# Designing a nanobody against a chemoreceptor zinc-binding domain protein

The target is a chemoreceptor zinc-binding domain-containing protein from Aquificota.

Target sequence, possibly a single domain: MVDVKFYMAQHELYIKRLKRAIESRGDFAYKECCRDTKENCCAFGQTFYREIMPNLEEFPEPIREVILQIEKVHCEFHEIGKQIDSKNPDEALVKKMQDISLTLYQLLMKLERMLIGVEKV

Starting nanobody, numbered sequentially like the target: QVQLVESGGGLVRTGGSLRLSCAASGSIHNILIMKWYRQAPGLQREWIATILNQRYIEYASSVEGRFTGSRENEETVYLYLNNLEPEDTAVYYCEVFELSSSRRYWGQGTQVTVSS

Every structure and effect described here is predicted, and none rests on a binding measurement.

## Step 1

With p.Leu52Arg + p.Tyr56Gly, the design scores far below the starting nanobody, our first incumbent. In the incumbent's CDR2, Leu52 rests against target Leu115 and Tyr56 against target Pro62. The variant has no reliable docked position. Adding charge beside a nonpolar surface and removing a ring could each do harm, and this step cannot separate them.

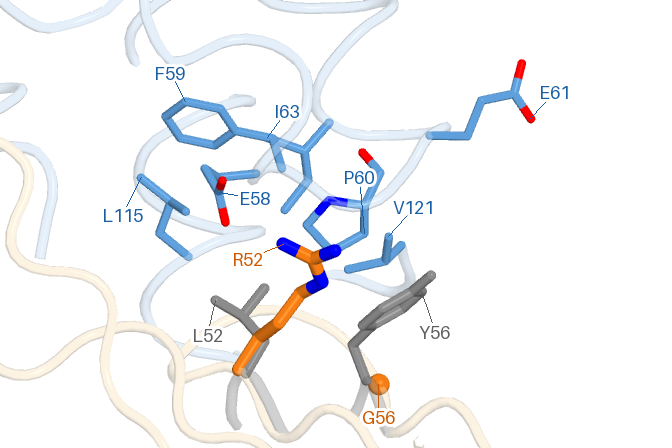
The p.Leu52Arg + p.Tyr56Gly variant laid onto the earlier pose near target Phe59, Pro60, Ile63 and Leu115, with old side chains gray, new ones orange and target residues blue. The close-ups each come from a single predicted structure, whose polar contacts are dashed; the text goes by what most predictions agree on, which may be fewer bonds.

## Step 2

The CDR3 change p.Ser102Gly leaves predicted binding about the same. Serine donates or accepts a hydrogen bond with target Asn55, whereas glycine makes no lasting contact. That bond seems to be worth little, perhaps because water can replace it. The incumbent stays.

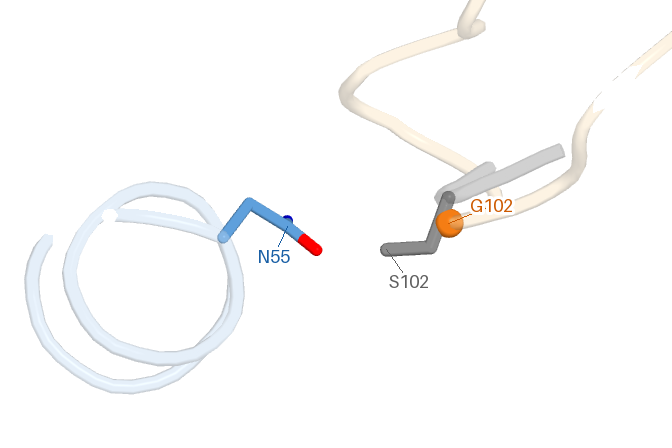
The site of p.Ser102Gly beside target Asn55.

## Step 3

In CDR1, p.Ile33Val scores level with the incumbent and is not kept. Isoleucine only grazes target Glu58 and Phe59, and valine grazes Glu58 alone. There is probably too little packing here for one carbon to matter.

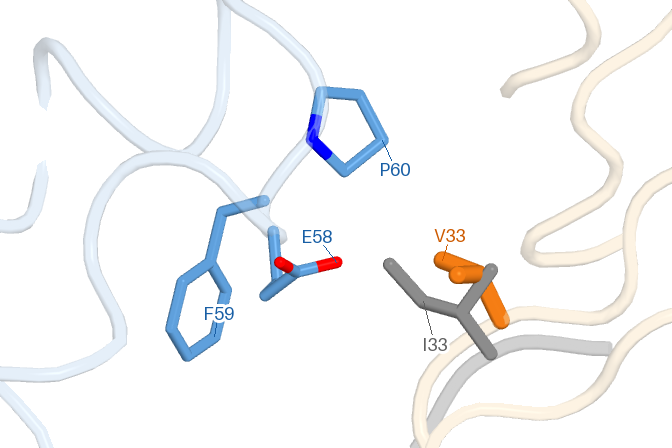
The change p.Ile33Val with target Glu58, Phe59 and Pro60.

## Step 4

Predicted binding is stronger with p.Ile31Phe + p.Ile33Arg, and this design becomes the incumbent. Arg33 replaces a glancing nonpolar contact with a salt bridge to target Glu58. Ile31 had a backbone-to-backbone hydrogen bond with target Met1. Phe31 only brushes that residue, but binder Asn30 now bonds to its backbone. Charge pairing is a plausible source of the gain, although neither change is tested alone.

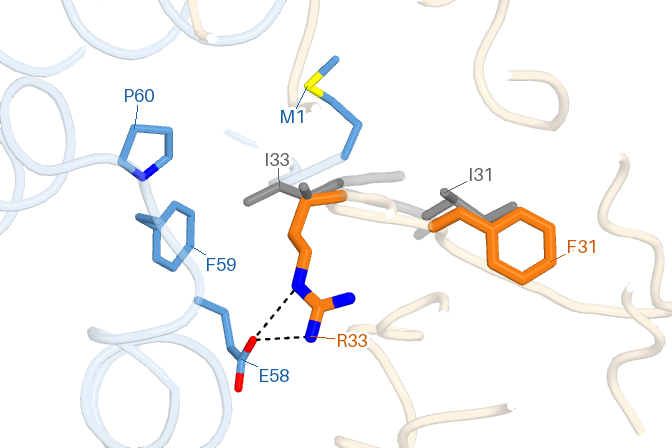
The pair p.Ile31Phe + p.Ile33Arg with target Met1, Glu58, Phe59 and Pro60.

## Step 5

The CDR3 change p.Phe97Ile scores below the incumbent and is dropped. Phe97 lies against target Asn55 and Glu58, and with isoleucine the binding position becomes uncertain. A flat ring may cover these polar side chains better than a smaller, branched group.

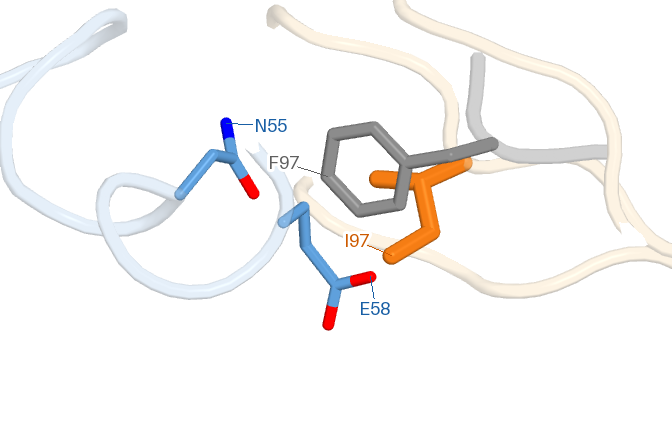
The change p.Phe97Ile with target Asn55 and Glu58.

## Step 6

After p.Leu99Arg, predicted binding is much weaker, so the incumbent stays. Leu99 in CDR3 sits against target Val2 and Glu51. Arginine might seem a natural partner for the glutamate, yet no dependable complex emerges. The site probably needs leucine's compact, nonpolar shape more than an opposite charge.

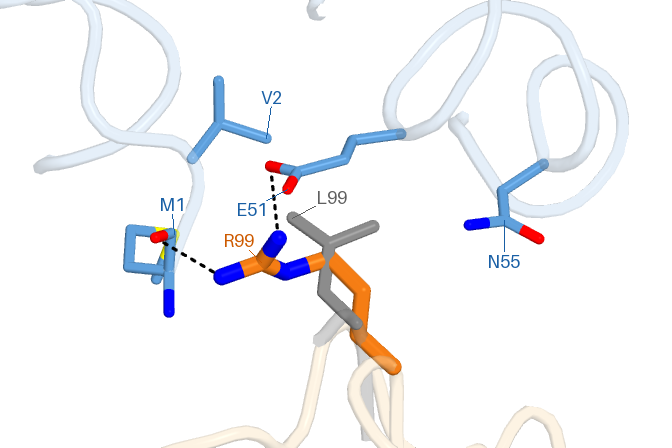
The change p.Leu99Arg near target Met1, Val2, Glu51 and Asn55.

## Step 7

The neighboring change p.Ser100Asn scores about even with the incumbent and is not adopted. Both small polar residues just skim target Glu51. Elsewhere, binder Asn30 gains a backbone-to-backbone bond with target Met1, and binder Leu52 reaches target Ile63, without evident benefit.

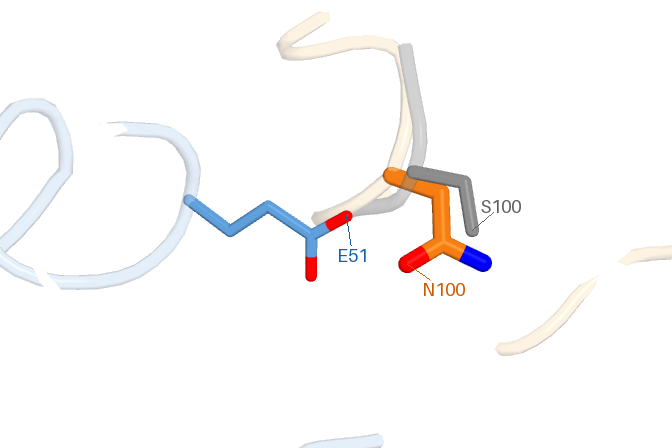
The change p.Ser100Asn beside target Glu51.

## Step 8

With p.Asn30Val in CDR1, predicted binding is essentially unchanged, and the incumbent stands. Asparagine both leans on target Met1 and hydrogen-bonds to its backbone, while valine keeps only the packing. A bond to the very end of the target chain, which is likely to be mobile, appears dispensable.

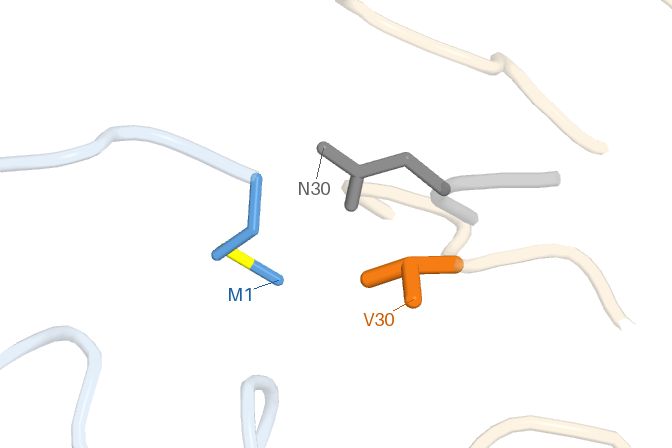
The change p.Asn30Val beside target Met1, with the old binder laid onto the new pose.

## Step 9

The pair p.Arg33Ile + p.Leu52Phe scores below the incumbent and is set aside. Ile33 rests on target Glu58 without a salt bridge, although binder Lys35 supplies one. Where Leu52 met target Pro60, Phe52 meets Phe59, Pro60, Ile63 and Leu115. Binder Glu58 also gains packing on target Pro60 and a bond to the backbone of target Glu61, while binder Leu32 loses target Phe59.

That lost packing may matter, but the contacts do not show which change is responsible. Touching more residues does not guarantee a better design.

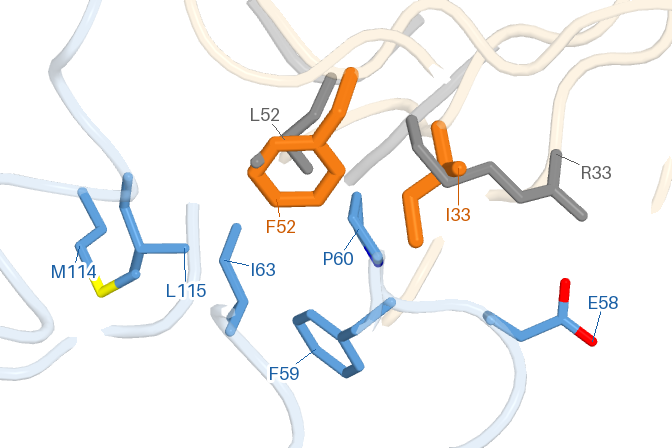
The pair p.Arg33Ile + p.Leu52Phe with target Glu58, Phe59, Pro60, Ile63 and Leu115.

## Step 10

For p.Arg33Ser, predicted binding is about equal to the incumbent's, and Arg33 is retained. Serine hardly reaches target Glu58, and binder Lys35 again takes over the salt bridge. Binder Leu99 gains target Phe59, while binder Asn30 loses its bond to target Met1 and binder Tyr56 loses target Ile63 and Met114. Arginine is thus not essential here, perhaps because another positive charge can stand in. This also cautions against crediting it alone in step 4.

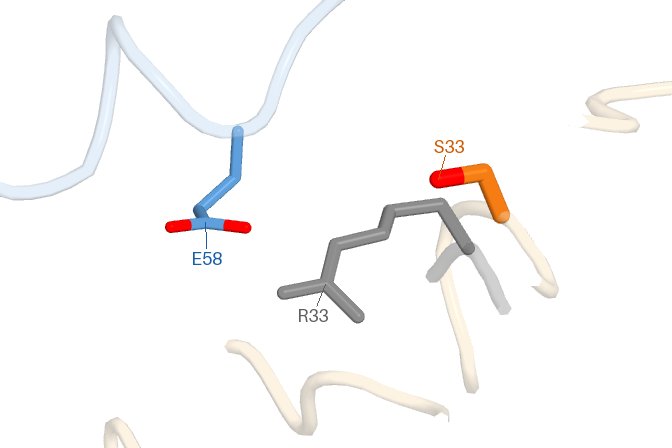
The change p.Arg33Ser beside target Glu58.

## Step 11

Scoring above the incumbent, p.Leu52Trp takes its place. Leucine packed against target Pro60. Tryptophan covers both Phe59 and Pro60 and hydrogen-bonds to the backbone of target Glu58. Binder Leu99 also picks up target Phe59, and binder Asn30 gains a backbone-to-backbone bond with target Met1. The indole likely suits this loop because it combines a broad nonpolar face with an NH donor, which leucine and phenylalanine side chains lack.

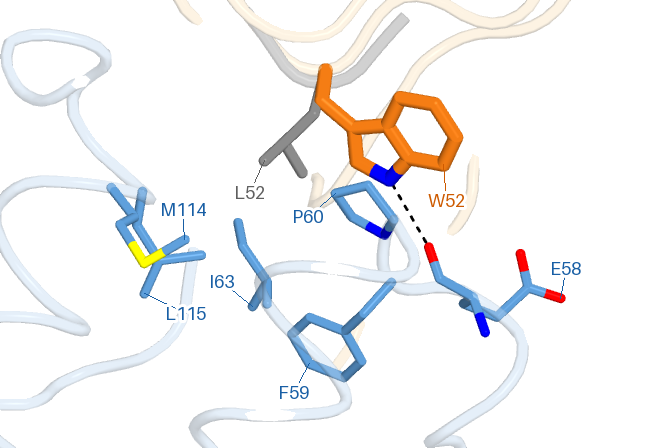
The change p.Leu52Trp with target Glu58, Phe59, Pro60, Ile63 and Leu115.

## Step 12

Predicted binding becomes far weaker with p.Leu32Ala + p.Ser102Phe, and both are discarded. In the incumbent, Leu32 nestles against target Glu58 and Phe59, and Ser102 bonds to target Asn55. The variant cannot be placed with confidence. Step 2 suggests that losing the serine bond is not the cause. The hollow left by alanine, crowding by phenylalanine, or both could be.

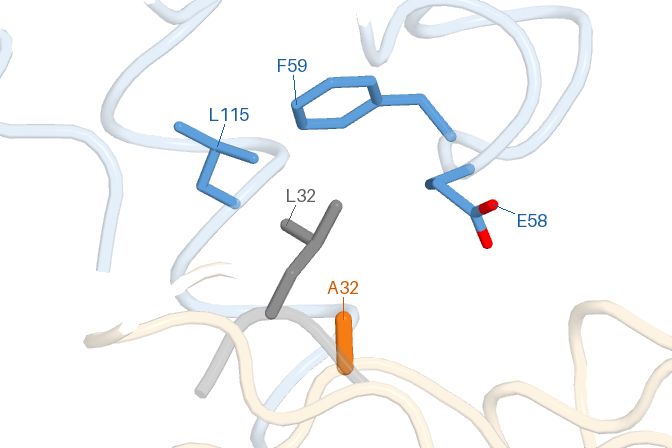
The change p.Leu32Ala with target Glu58, Phe59 and Leu115.

## Step 13

The change p.Tyr56Trp scores below the incumbent, so tyrosine stays. Tyr56 fits against target Pro60, Pro62, Ile63 and Met114. Tryptophan keeps the prolines and Ile63 but trades Met114 for Val121 at the chain's end. The larger ring seems to fit this nonpolar patch less well.

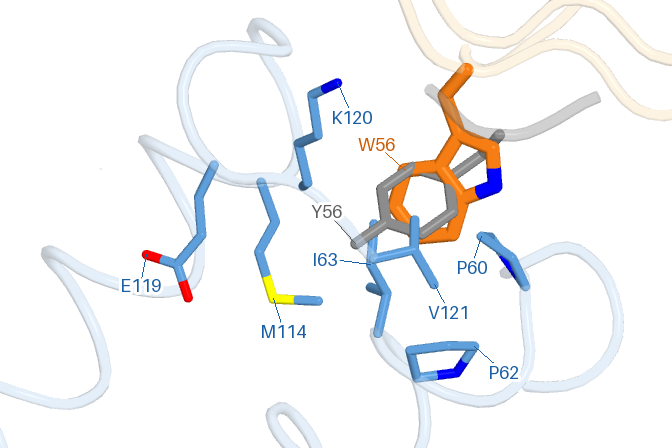
The change p.Tyr56Trp with target Pro60, Pro62, Ile63, Met114 and Val121.

## Step 14

Together, p.Asn30Asp + p.Leu99Met give weaker predicted binding and are not carried forward. Asp30 keeps the backbone bond to target Met1 but loses the packing. Leu99 contacted target Val2, Asn55 and Phe59. Met99 exchanges Val2 for target Ile52 and adds a hydrogen bond from its own backbone to Asn55. The lost contacts with the target's N-terminus, the new charge or methionine's flexibility could each contribute.

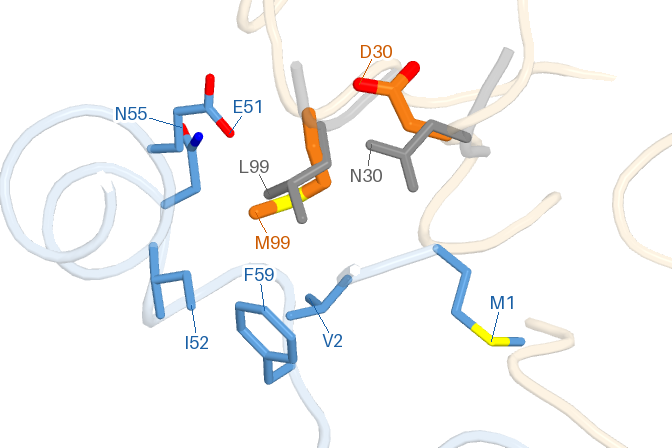
The pair p.Asn30Asp + p.Leu99Met with target Met1, Val2, Ile52, Asn55 and Phe59.

## Step 15

With p.Tyr56Ser, the design scores far below the incumbent, which remains in place. Serine gives up target Pro60, Pro62, Ile63 and Met114, touching only Val121. Binder Trp52 also loses its bond to the backbone of target Glu58, while binder Phe31 gains a backbone bond with target Met1. Read with step 13, this suggests that tyrosine's ring is well sized for the patch and helps seat the rest of CDR2.

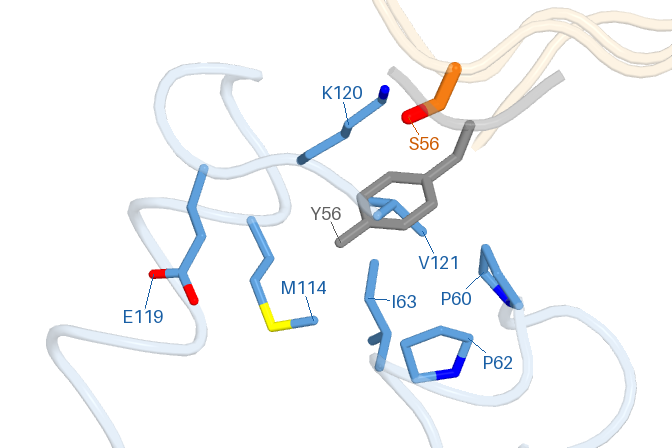
The change p.Tyr56Ser with target Pro60, Pro62, Ile63, Met114 and Val121.

## Step 16

The pair p.Met34Ile + p.Arg55Val yields stronger predicted binding and becomes the incumbent. Neither residue at binder position 34, in CDR1, has a steady contact with the target. In CDR2, Arg55 lay against target Gly117 and Glu119 and bonded to the Gly117 backbone. Val55 gives up that bond and rests on Gly117 and Lys120. Valine may help by removing a flexible positive charge near the lysine, or Ile34 may act through the nanobody's own packing. The contacts do not settle the matter.

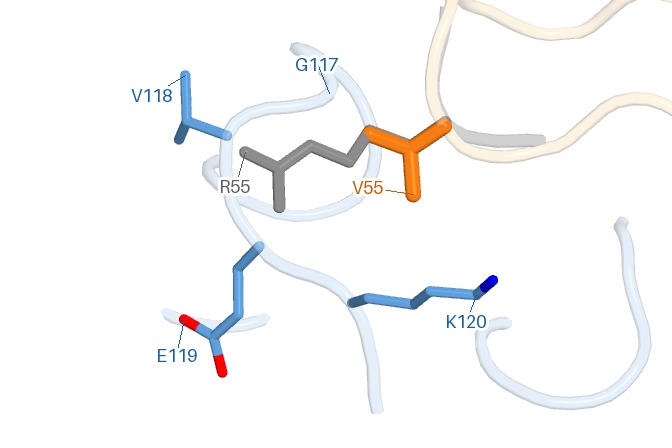
The change p.Arg55Val with target Gly117, Val118, Glu119 and Lys120.

## Step 17

Predicted binding is much weaker for p.Leu32Ile + p.Leu99Phe, and the incumbent holds. Ile32 keeps target Phe59 but loses Glu58. Phe99 retains leucine's contacts with target Val2, Asn55 and Phe59 and extends to target Glu51 and Ile52. Altered branching at position 32 or excess bulk at 99 may disturb the fit around Phe59, but the two effects cannot be told apart.

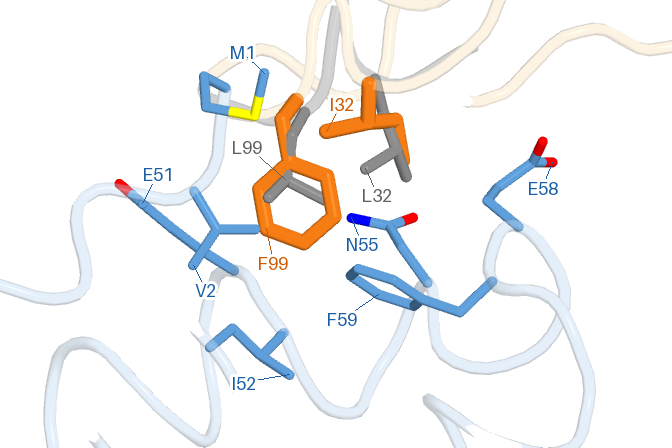
The pair p.Leu32Ile + p.Leu99Phe with target Val2, Glu51, Ile52, Asn55, Glu58 and Phe59.

## What the target wants

The best design comes from step 16 and carries p.Ile31Phe + p.Ile33Arg + p.Met34Ile + p.Leu52Trp + p.Arg55Val. It scores far above the starting nanobody, and its interface is modelled with confidence.

Final sequence: QVQLVESGGGLVRTGGSLRLSCAASGSIHNFLRIKWYRQAPGLQREWIATIWNQVYIEYASSVEGRFTGSRENEETVYLYLNNLEPEDTAVYYCEVFELSSSRRYWGQGTQVTVSS

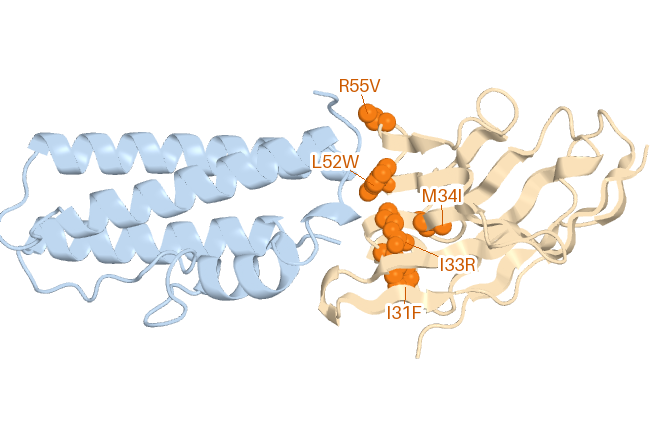
The whole final complex, with the target pale blue, the binder pale orange and side chains that differ from the start as orange spheres.

The predictions favor closely fitting nonpolar side chains around target Phe59, Pro60, Pro62 and Ile63. Binder position 52 does best with tryptophan, which packs and reaches a backbone partner, and position 56 with tyrosine. Phenylalanine is preferred to isoleucine at 97, over target Asn55 and Glu58. Leucine is the safest choice at 32 and 99, although only the arginine replacement at 99 was tested alone.

Target Glu58 appears to welcome positive charge, supplied by binder Arg33 and Arg104, though Arg33 is replaceable. Binder Asn53 bonds to the backbone of target Met114 and Leu115 but was never varied. Val55 is favored together with Ile34. Binder positions 30, 100 and 102 tolerate the small replacements tried singly.

The predictions argue against charge at binder position 99, against shrinking or enlarging Tyr56, and against trading a snug fit for a longer list of contacts.